Round-by-round notes on a 90-residue minibinder for an IS200-like transposase

The binder covers a patch of the target built mainly from one helix, with residues N25, G26, R28, V29, K32, Y33, W35, E36 and K39. Beside it lie a short strand (L45, L46, R47) and a second stretch running F81, E84, S85, H86, L87. The target is an IS200-like transposase from Salinivirgaceae, and the sequence shown may be a single domain of it. The patch is mixed: R28, K32, K39 and R47 are positive, E36 and E84 are negative, and V29, Y33, W35 and F81 offer greasy or aromatic surface between them.

Nothing here was measured in a laboratory; the structures and the effects on binding are all computed predictions.

Target sequence: MNIQTQSIYHIIFSTLNDENTLVKNGQRVLFKYIWEHLKNKNCELLRINGTANHLHLAVNISPIIPLDALIKDIKQSSTDFIGESHLFPTFAGWQDGYTAFTHSFKEKKELIDYIKKQEEYHQKSTFEEEISQLIKMHGLA

Starting binder sequence: QLSELGEALLKLVKELDETDDFDDYDEIASKLRRVLRSNSEDNREDIRELVEILAEENPALAVLLIFMLRRIFNNGDEEFYEELFEIVFN

A model of the two together, with the target as the first chain:
Amino acid sequence: MNIQTQSIYHIIFSTLNDENTLVKNGQRVLFKYIWEHLKNKNCELLRINGTANHLHLAVNISPIIPLDALIKDIKQSSTDFIGESHLFPTFAGWQDGYTAFTHSFKEKKELIDYIKKQEEYHQKSTFEEEISQLIKMHGLA
Amino acid sequence: QLSELGEALLKLVKELDETDDFDDYDEIASKLRRVLRSNSEDNREDIRELVEILAEENPALAVLLIFMLRRIFNNGDEEFYEELFEIVFN
């Protein structure tokens, strides 16, 4: 039997001290960079979006890459890219840590839609409120 | 003022920037690769000129173009790509 896996993660992390350093004009370039980076790691980026202080990724990860190692790699690689390209002049790094939840294939479209609507969502809710709600929804602490 | 190559590259990088679909991204990136490979001339001056224009109008789009060019050519000419980044931010 060939290896058949589907491991969909909703991954969330923020800028250092949640500072608003990811100016809108550069966000799409960062998203394309992460898209290409994940493709080279045999991971499927299903959706990425964010605000000035945090990112949401929906990723179907490779079965051979630990989640923690992948997230650290994304953070390091994007930090190097931002520095080299001067894409975000005030960027000071990513905040340590992340939030991540698994999703079934049936939940894929709903997850992608949620990630697409980050600007609309944050017209009414803060990042802190969003994380608290997601943690409660997924049965964590 | 842009050459035919410069205009083709500009069109494709704008399309690349605007898409939110990964399959469309791959298709557009493939077109960009073909435009550059079908051209037998040294394209560096046309590329530099486009980067200069984009640096004034949309620096983020210039960064995207340089990133894609580095990926496409994979020729190890880091001095050229460093020069292009300097145009955008100096």

The starting binder meets this patch with three elements. Around the turn from helix 1 to helix 2, D17 and D20 form salt bridges with target R28 and R47, and the backbones of D17, T19 and D20 hydrogen-bond to the target. On helix 2, F22 lies against W35, Y25 hydrogen-bonds to E36, and D26 pairs with K39. Helix 4 supplies the greasy centre: V63, L64 and F67 cover V29, Y33 and F81, while R70 pairs with E84. On helix 5, F85 and F89 rest near E84, S85 and H86. Each round below changes the working design, meaning the best one so far.

1. The first round is the substitution D21F, in the loop between binder helices 1 and 2. It is predicted to impair binding severely, and the working design stays as it was. D21 has no steady contact with the target, and with F21 the model finds no placement it can trust. The contacts therefore don't explain the result; a large greasy side chain in place of a charged one may simply suit this loop badly.

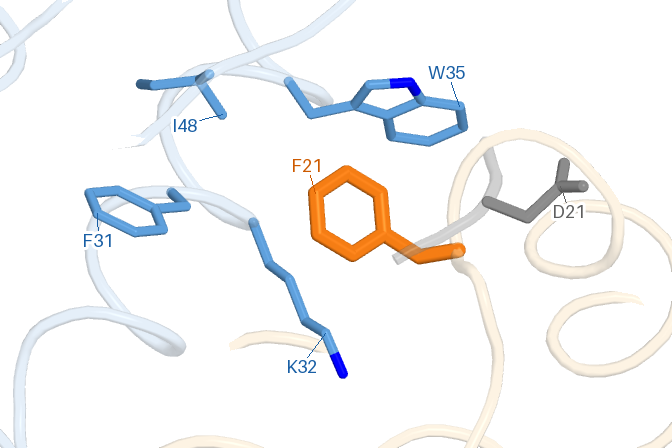
Close-up of D21F, with the old side chain in gray, the new one in orange and target residues F31, K32, W35 and I48 in blue. Dashes in these pictures mark polar contacts in a single prediction; the text goes by what most predictions agree on, which may be fewer bonds.

2. This round joins two substitutions, L16E on helix 1 and A60G on helix 4. Together they are predicted to be strongly deleterious, so neither is kept. L16 only grazes target K32, and A60 sits against N25. The pair leaves no reliable pose, so there are no new contacts to compare. A negative charge near K32 might have looked favorable, but L16 may matter more to the binder's own fold. The round cannot separate the two changes.

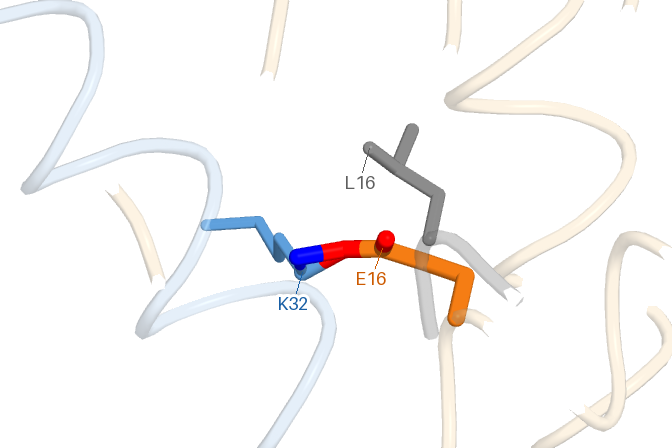
Close-up of L16E, drawn with target residue K32.

3. Here the substitution is F89H, near the end of helix 5. Predicted affinity increases, and H89 enters the working design. F89 rests on target H86; H89 keeps that contact, adds one with E84, and hydrogen-bonds to both the side chain and the backbone of E84. Histidine probably suits this spot because it is aromatic yet polar, beside an acidic residue. Elsewhere, binder R33 gains a salt bridge with E36, while D20 loses its salt bridge and backbone hydrogen bond to R47.

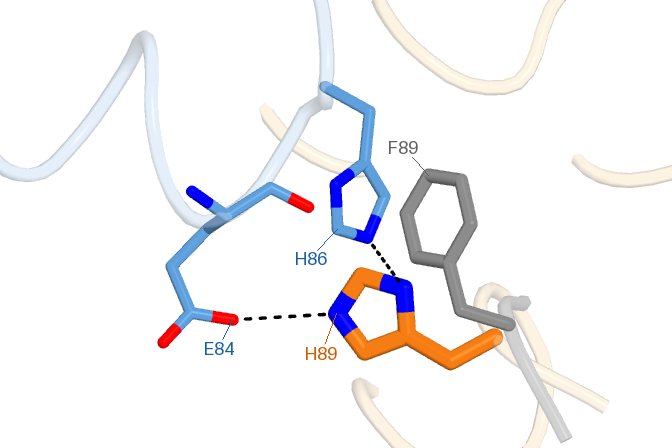
Close-up of F89H, with the old binder laid onto the new pose and target residues E84 and H86 drawn.

4. Two substitutions are combined, L64A on helix 4 and F85V on helix 5. Predicted affinity falls sharply, and the working design is unchanged. L64 lies against target Y33 and F81, and F85 against E84. Both replacements are smaller, and the model no longer gives a dependable pose. Lost greasy surface is a reasonable inference, though the share owed to each position stays unknown.

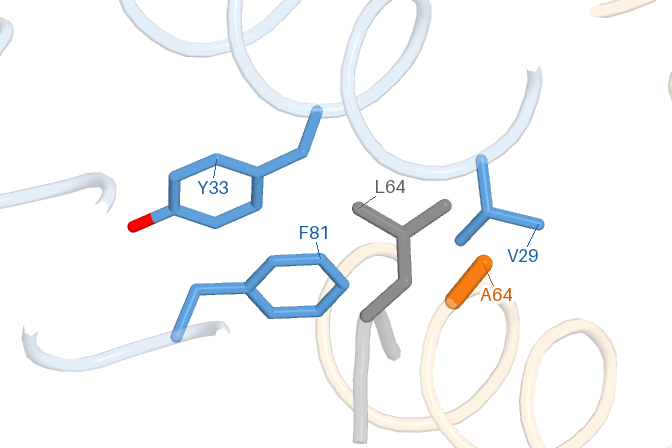
Close-up of L64A, drawn with target residues V29, Y33 and F81.

5. The substitution L64I tests the same helix 4 position alone. It is predicted to be deleterious, by a plain margin rather than a large one, and L64 stays. I64 still touches target Y33 and F81, but the neighboring F67 loses its contacts with F81 and E84. Isoleucine has leucine's size but a different, branched shape, which may disturb how the side chains fit together here.

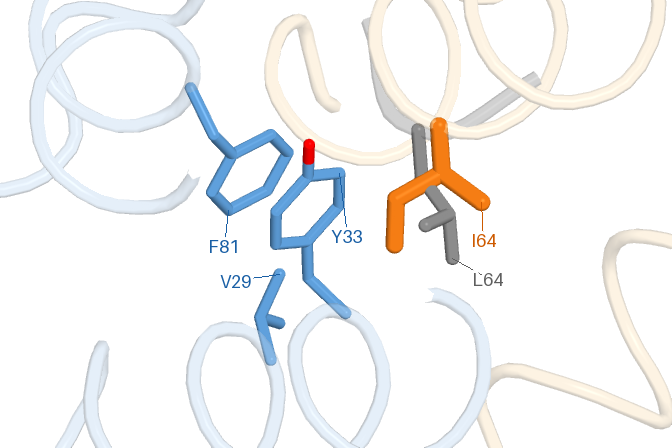
Close-up of L64I, drawn with target residues V29, Y33 and F81.

6. Next comes E18R, a charge reversal on helix 1. It is predicted to be neutral, and E18 remains. Either side chain makes only slight contact with target R28 and K32. A positive charge beside two others would normally be unwelcome, but the contact is probably too weak in this pose for the charge to count for much.

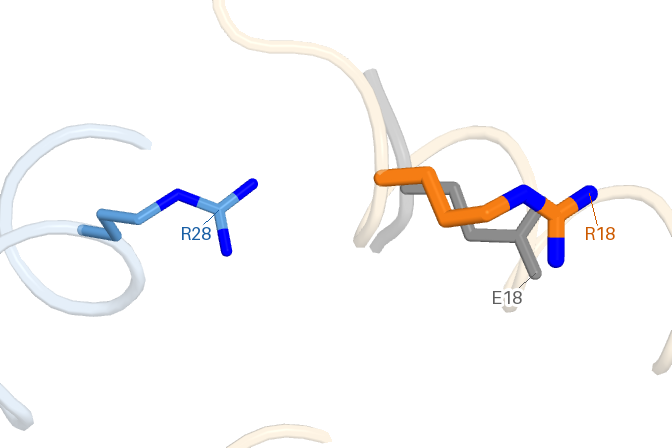
Close-up of E18R, drawn with target residue R28.

7. This round pairs D26W on helix 2 with L64N on helix 4. The combination is predicted to impair binding by a large margin and is dropped. D26 touches target W35 and forms a salt bridge with K39; W26 keeps both neighbors but has no charge to offer K39. N64 holds on to F81 and loses Y33. Lost charge pairing and a polar group in a greasy spot could each contribute, and the round does not say which matters more.

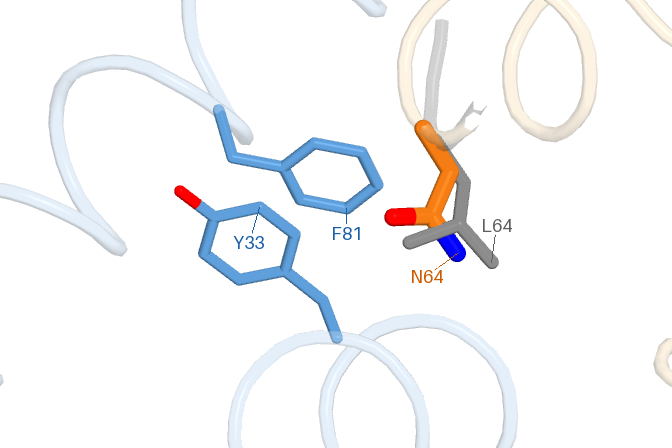
Close-up of L64N, drawn with target residues Y33 and F81.

8. The substitution is D17Y, on helix 1. Predicted affinity rises by a large margin, and Y17 joins the working design. D17 reaches R28 and K32 through backbone hydrogen bonds, and Y17 keeps these. Its side chain adds contact with R28 and V29 and hydrogen bonds to N25, including N25's backbone. Tyrosine likely works because its ring covers surface while its hydroxyl satisfies a polar neighbor. A60 also regains N25, while R33 loses its salt bridge with E36.

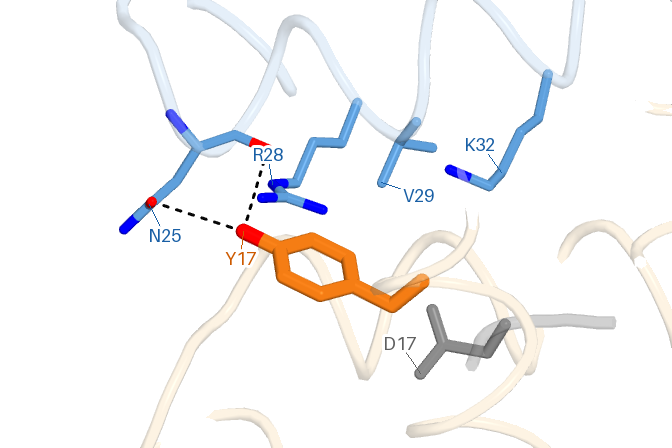
Close-up of D17Y, drawn with target residues N25, R28, V29 and K32.

9. Two substitutions come together, D26S on helix 2 and V63L on helix 4. Predicted affinity decreases plainly, and both are set aside. S26 gives up the salt bridge with target K39 and rests on W35 instead. V63 touches F81, S85 and L87, whereas L63 loses F81. H89 also loses its hydrogen bond to the backbone of E84. Serine's lack of charge opposite a lysine is one plausible cost, but the effects are not separated.

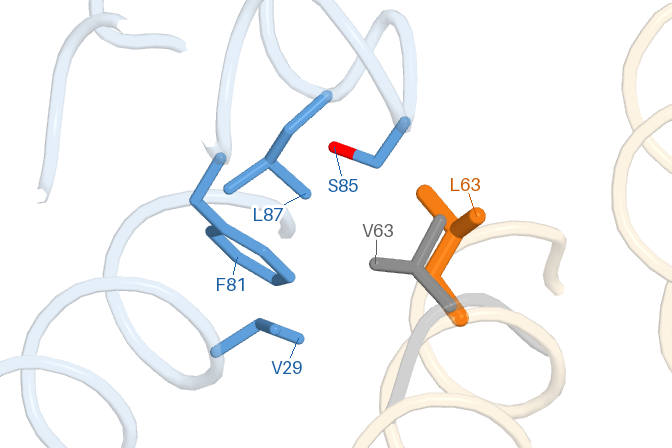
Close-up of V63L, drawn with target residues V29, F81, S85 and L87.

10. This round changes A29K on helix 2 and R71T on helix 4. The pair is predicted to improve binding, and both are carried forward. A29 has no steady target contact, while R71 lies against E36 and forms a salt bridge with it. In the new design K29 makes the salt bridge with E36, though it sits close to the like-charged K39, and T71 makes only marginal contact. E36 thus keeps a positive partner, now from helix 2. Why this arrangement should be better is not clear from the contacts, and neither change can claim the gain alone.

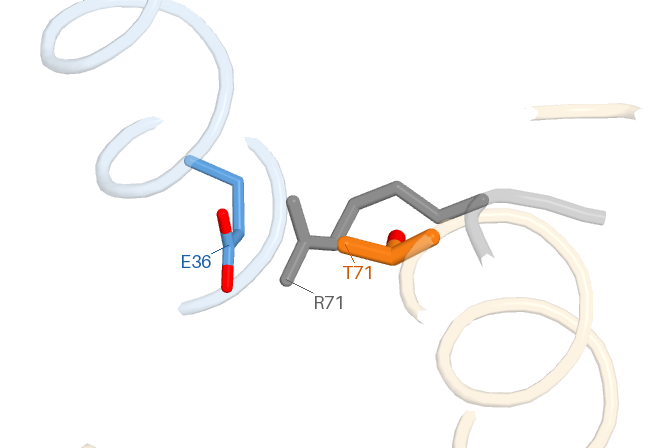
Close-up of R71T, drawn with target residue E36.

11. The substitution is V63I, on helix 4. Predicted affinity is essentially unchanged, and V63 is retained. I63 touches the same target residues, F81, S85 and L87, so one extra carbon appears to be tolerated without adding anything useful. D20 loses its salt bridge with R47 in this model, with no visible penalty.

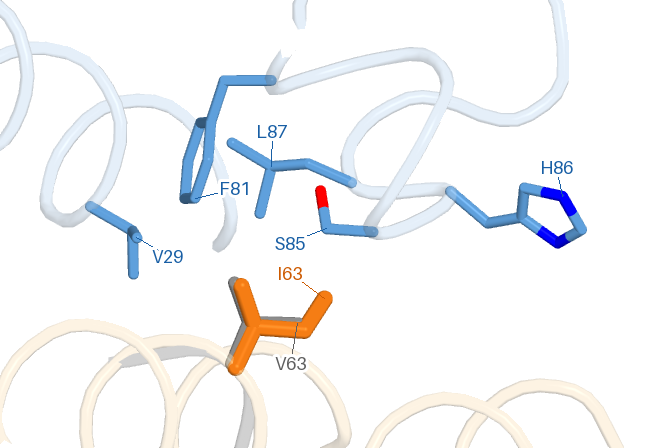
Close-up of V63I, drawn with target residues V29, F81, S85, H86 and L87.

12. On helix 5, the substitution is F85Y. It is predicted to make no real difference, and F85 stays. Both side chains rest on target E84 and S85, and the added hydroxyl makes no recorded hydrogen bond. The shared aromatic ring probably accounts for the similar result.

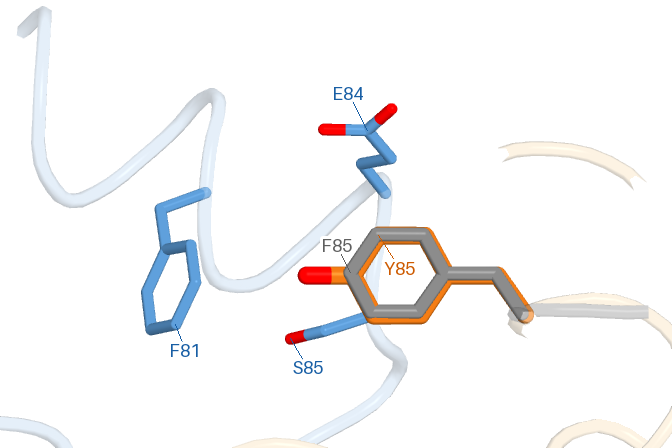
Close-up of F85Y, drawn with target residues F81, E84 and S85.

13. The substitution N58M falls in the loop before helix 4. Binding is predicted to stay about the same, so N58 is kept. N58 scarcely meets target N25, while M58 lies against it. The extra contact seems to buy little, perhaps because a greasy side chain gains little from a polar asparagine.

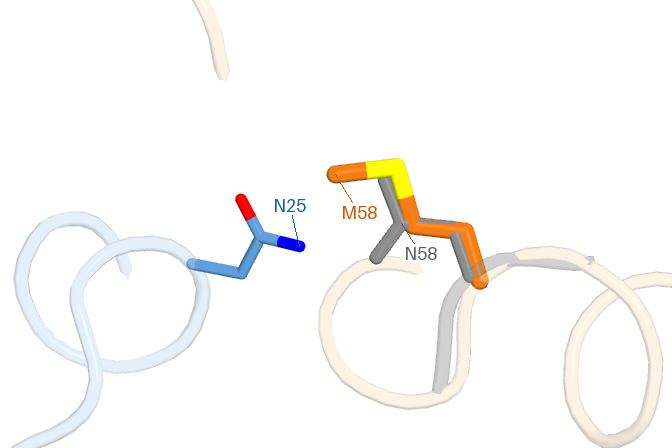
Close-up of N58M, drawn with target residue N25.

14. In the loop after helix 1, the substitution is D20E. It too is predicted to be neutral, and D20 remains. D20 has a salt bridge and a backbone hydrogen bond to target R47. E20 gives up the backbone bond but forms salt bridges with both R28 and R47. The longer acidic side chain keeps the suitable charge, and the gain and loss may roughly cancel.

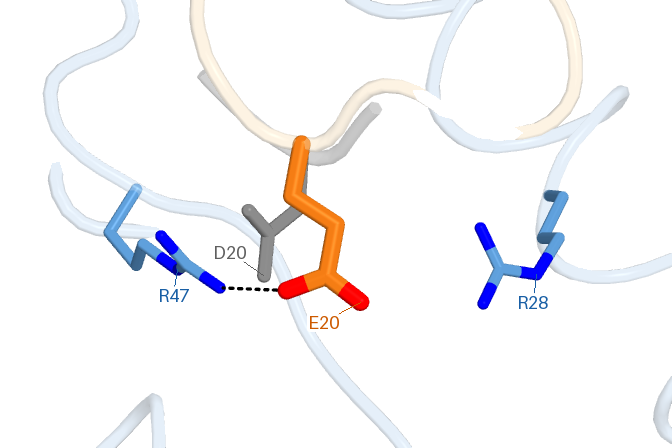
Close-up of D20E, drawn with target residues R28 and R47.

15. Y25F on helix 2 and F67W on helix 4 are made together. The net predicted effect is negligible, and neither is adopted. F25 loses Y25's hydrogen bond to target E36 but still lies against K32 and W35. W67 keeps Y33, E36 and F81 and adds K32. Both positions stay aromatic, which may be why the pair is tolerated, although opposing effects could also be hidden.

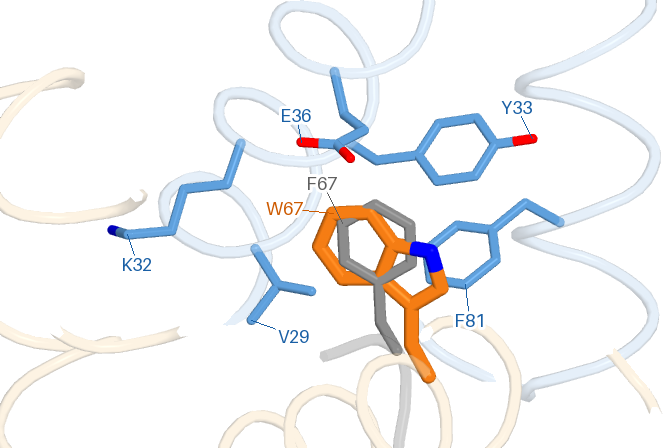
Close-up of F67W, drawn with target residues V29, K32, Y33, E36 and F81.

16. The substitution L16M returns to helix 1. Predicted binding holds level, and L16 is kept. The backbone hydrogen bond to target K32 survives, while D20 again loses its salt bridge with R47. Methionine is also greasy and of similar size, so it probably fills much the same space.

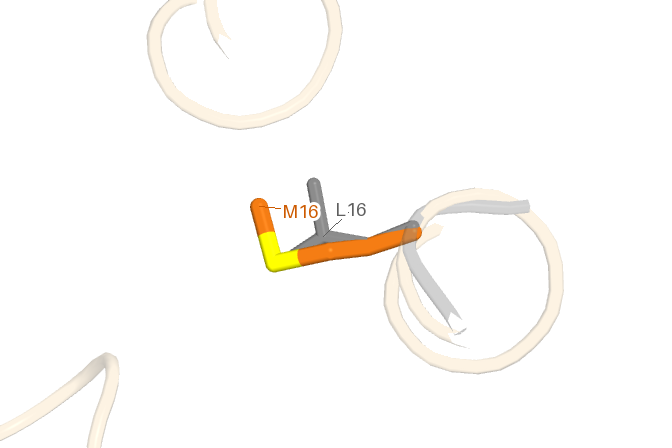
Close-up of L16M, where no target residue is close enough to be drawn.

17. L16Q on helix 1 is combined with F67Y on helix 4. Together they are predicted to be severely deleterious, and the working design is unchanged. L16 offers target K32 a backbone hydrogen bond, and F67 covers Y33, E36 and F81; the changed binder has no pose that can be relied on. Each substitution adds polarity to a greasy position, a possible cause, but the blame cannot be divided.

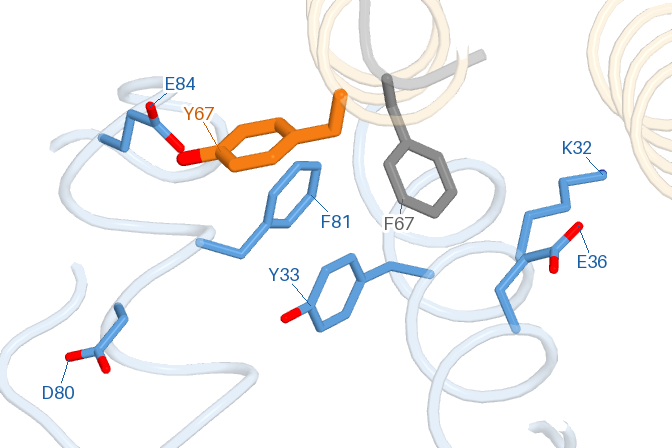
Close-up of F67Y, with the variant laid onto the earlier design's pose and target residues K32, Y33, E36, D80, F81 and E84 drawn.

18. The substitution is T19E, in the loop after helix 1. Predicted affinity drops by a large margin, and T19 stays. T19 gives target K32 a backbone hydrogen bond, and with E19 no trustworthy pose remains. Opposite charge near K32 would seem helpful, so the contacts do not explain the loss; the turn itself may not accept glutamate.

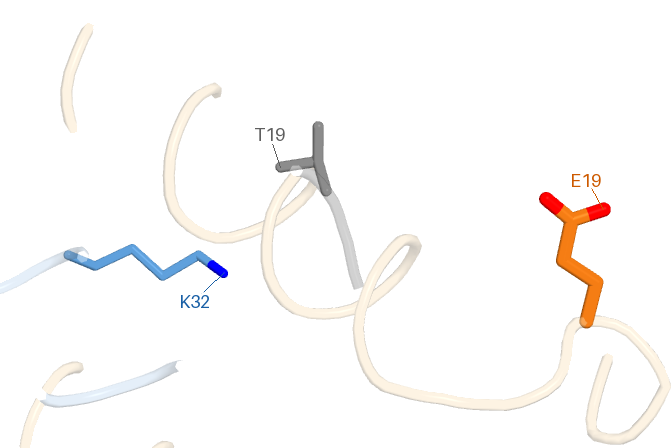
Close-up of T19E, with the variant laid onto the earlier design's pose and target residue K32 drawn.

The best design overall carries D17Y, A29K, R71T and F89H, and its predicted affinity is far above that of the starting binder.

Final binder sequence: QLSELGEALLKLVKELYETDDFDDYDEIKSKLRRVLRSNSEDNREDIRELVEILAEENPALAVLLIFMLRTIFNNGDEEFYEELFEIVHN

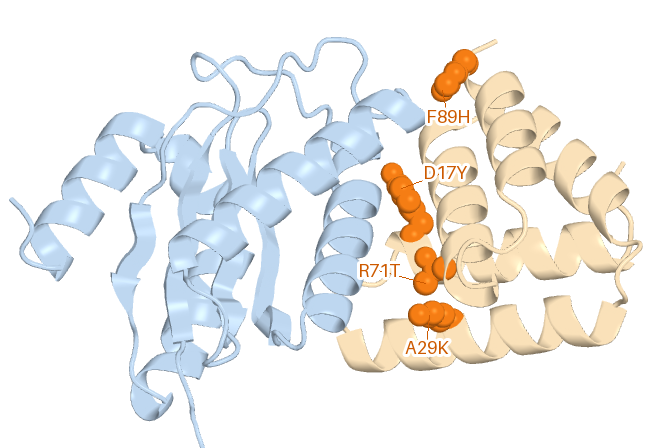
The whole final complex, with the target in pale blue, the binder in pale orange and the side chains that differ from the start as orange spheres.

What the predictions favor on this target is a greasy, aromatic centre with polar and charged contacts placed around it. On helix 4, position 64 favors leucine: isoleucine alone is worse, and alanine and asparagine appear only in losing pairs. Position 63 accepts valine or isoleucine against F81, S85 and L87. Position 67 suits a large aromatic, with phenylalanine the safe choice and tryptophan tolerated alongside Y25F. Position 85 takes phenylalanine or tyrosine.

Around that centre, tyrosine at 17 is the clearest single gain, joining ring contact on R28 and V29 to hydrogen bonding at N25. Histidine at 89 suits E84 and H86. An acid at 20 faces R47, with aspartate and glutamate equally acceptable, and aspartate at 26 pairs with K39; both of its replacements lost, though always in company. Lysine at 29 pairs with E36, a benefit seen only together with R71T.

The main things to avoid are changes to the turn between helices 1 and 2, where D21F and T19E are both predicted to be very harmful, and probably polar residues at 16, where methionine is harmless but glutamate and glutamine each sit in a failed pair. Charge matching alone is a poor guide: E18R costs nothing in the design where it was tried, and T19E fails beside a lysine.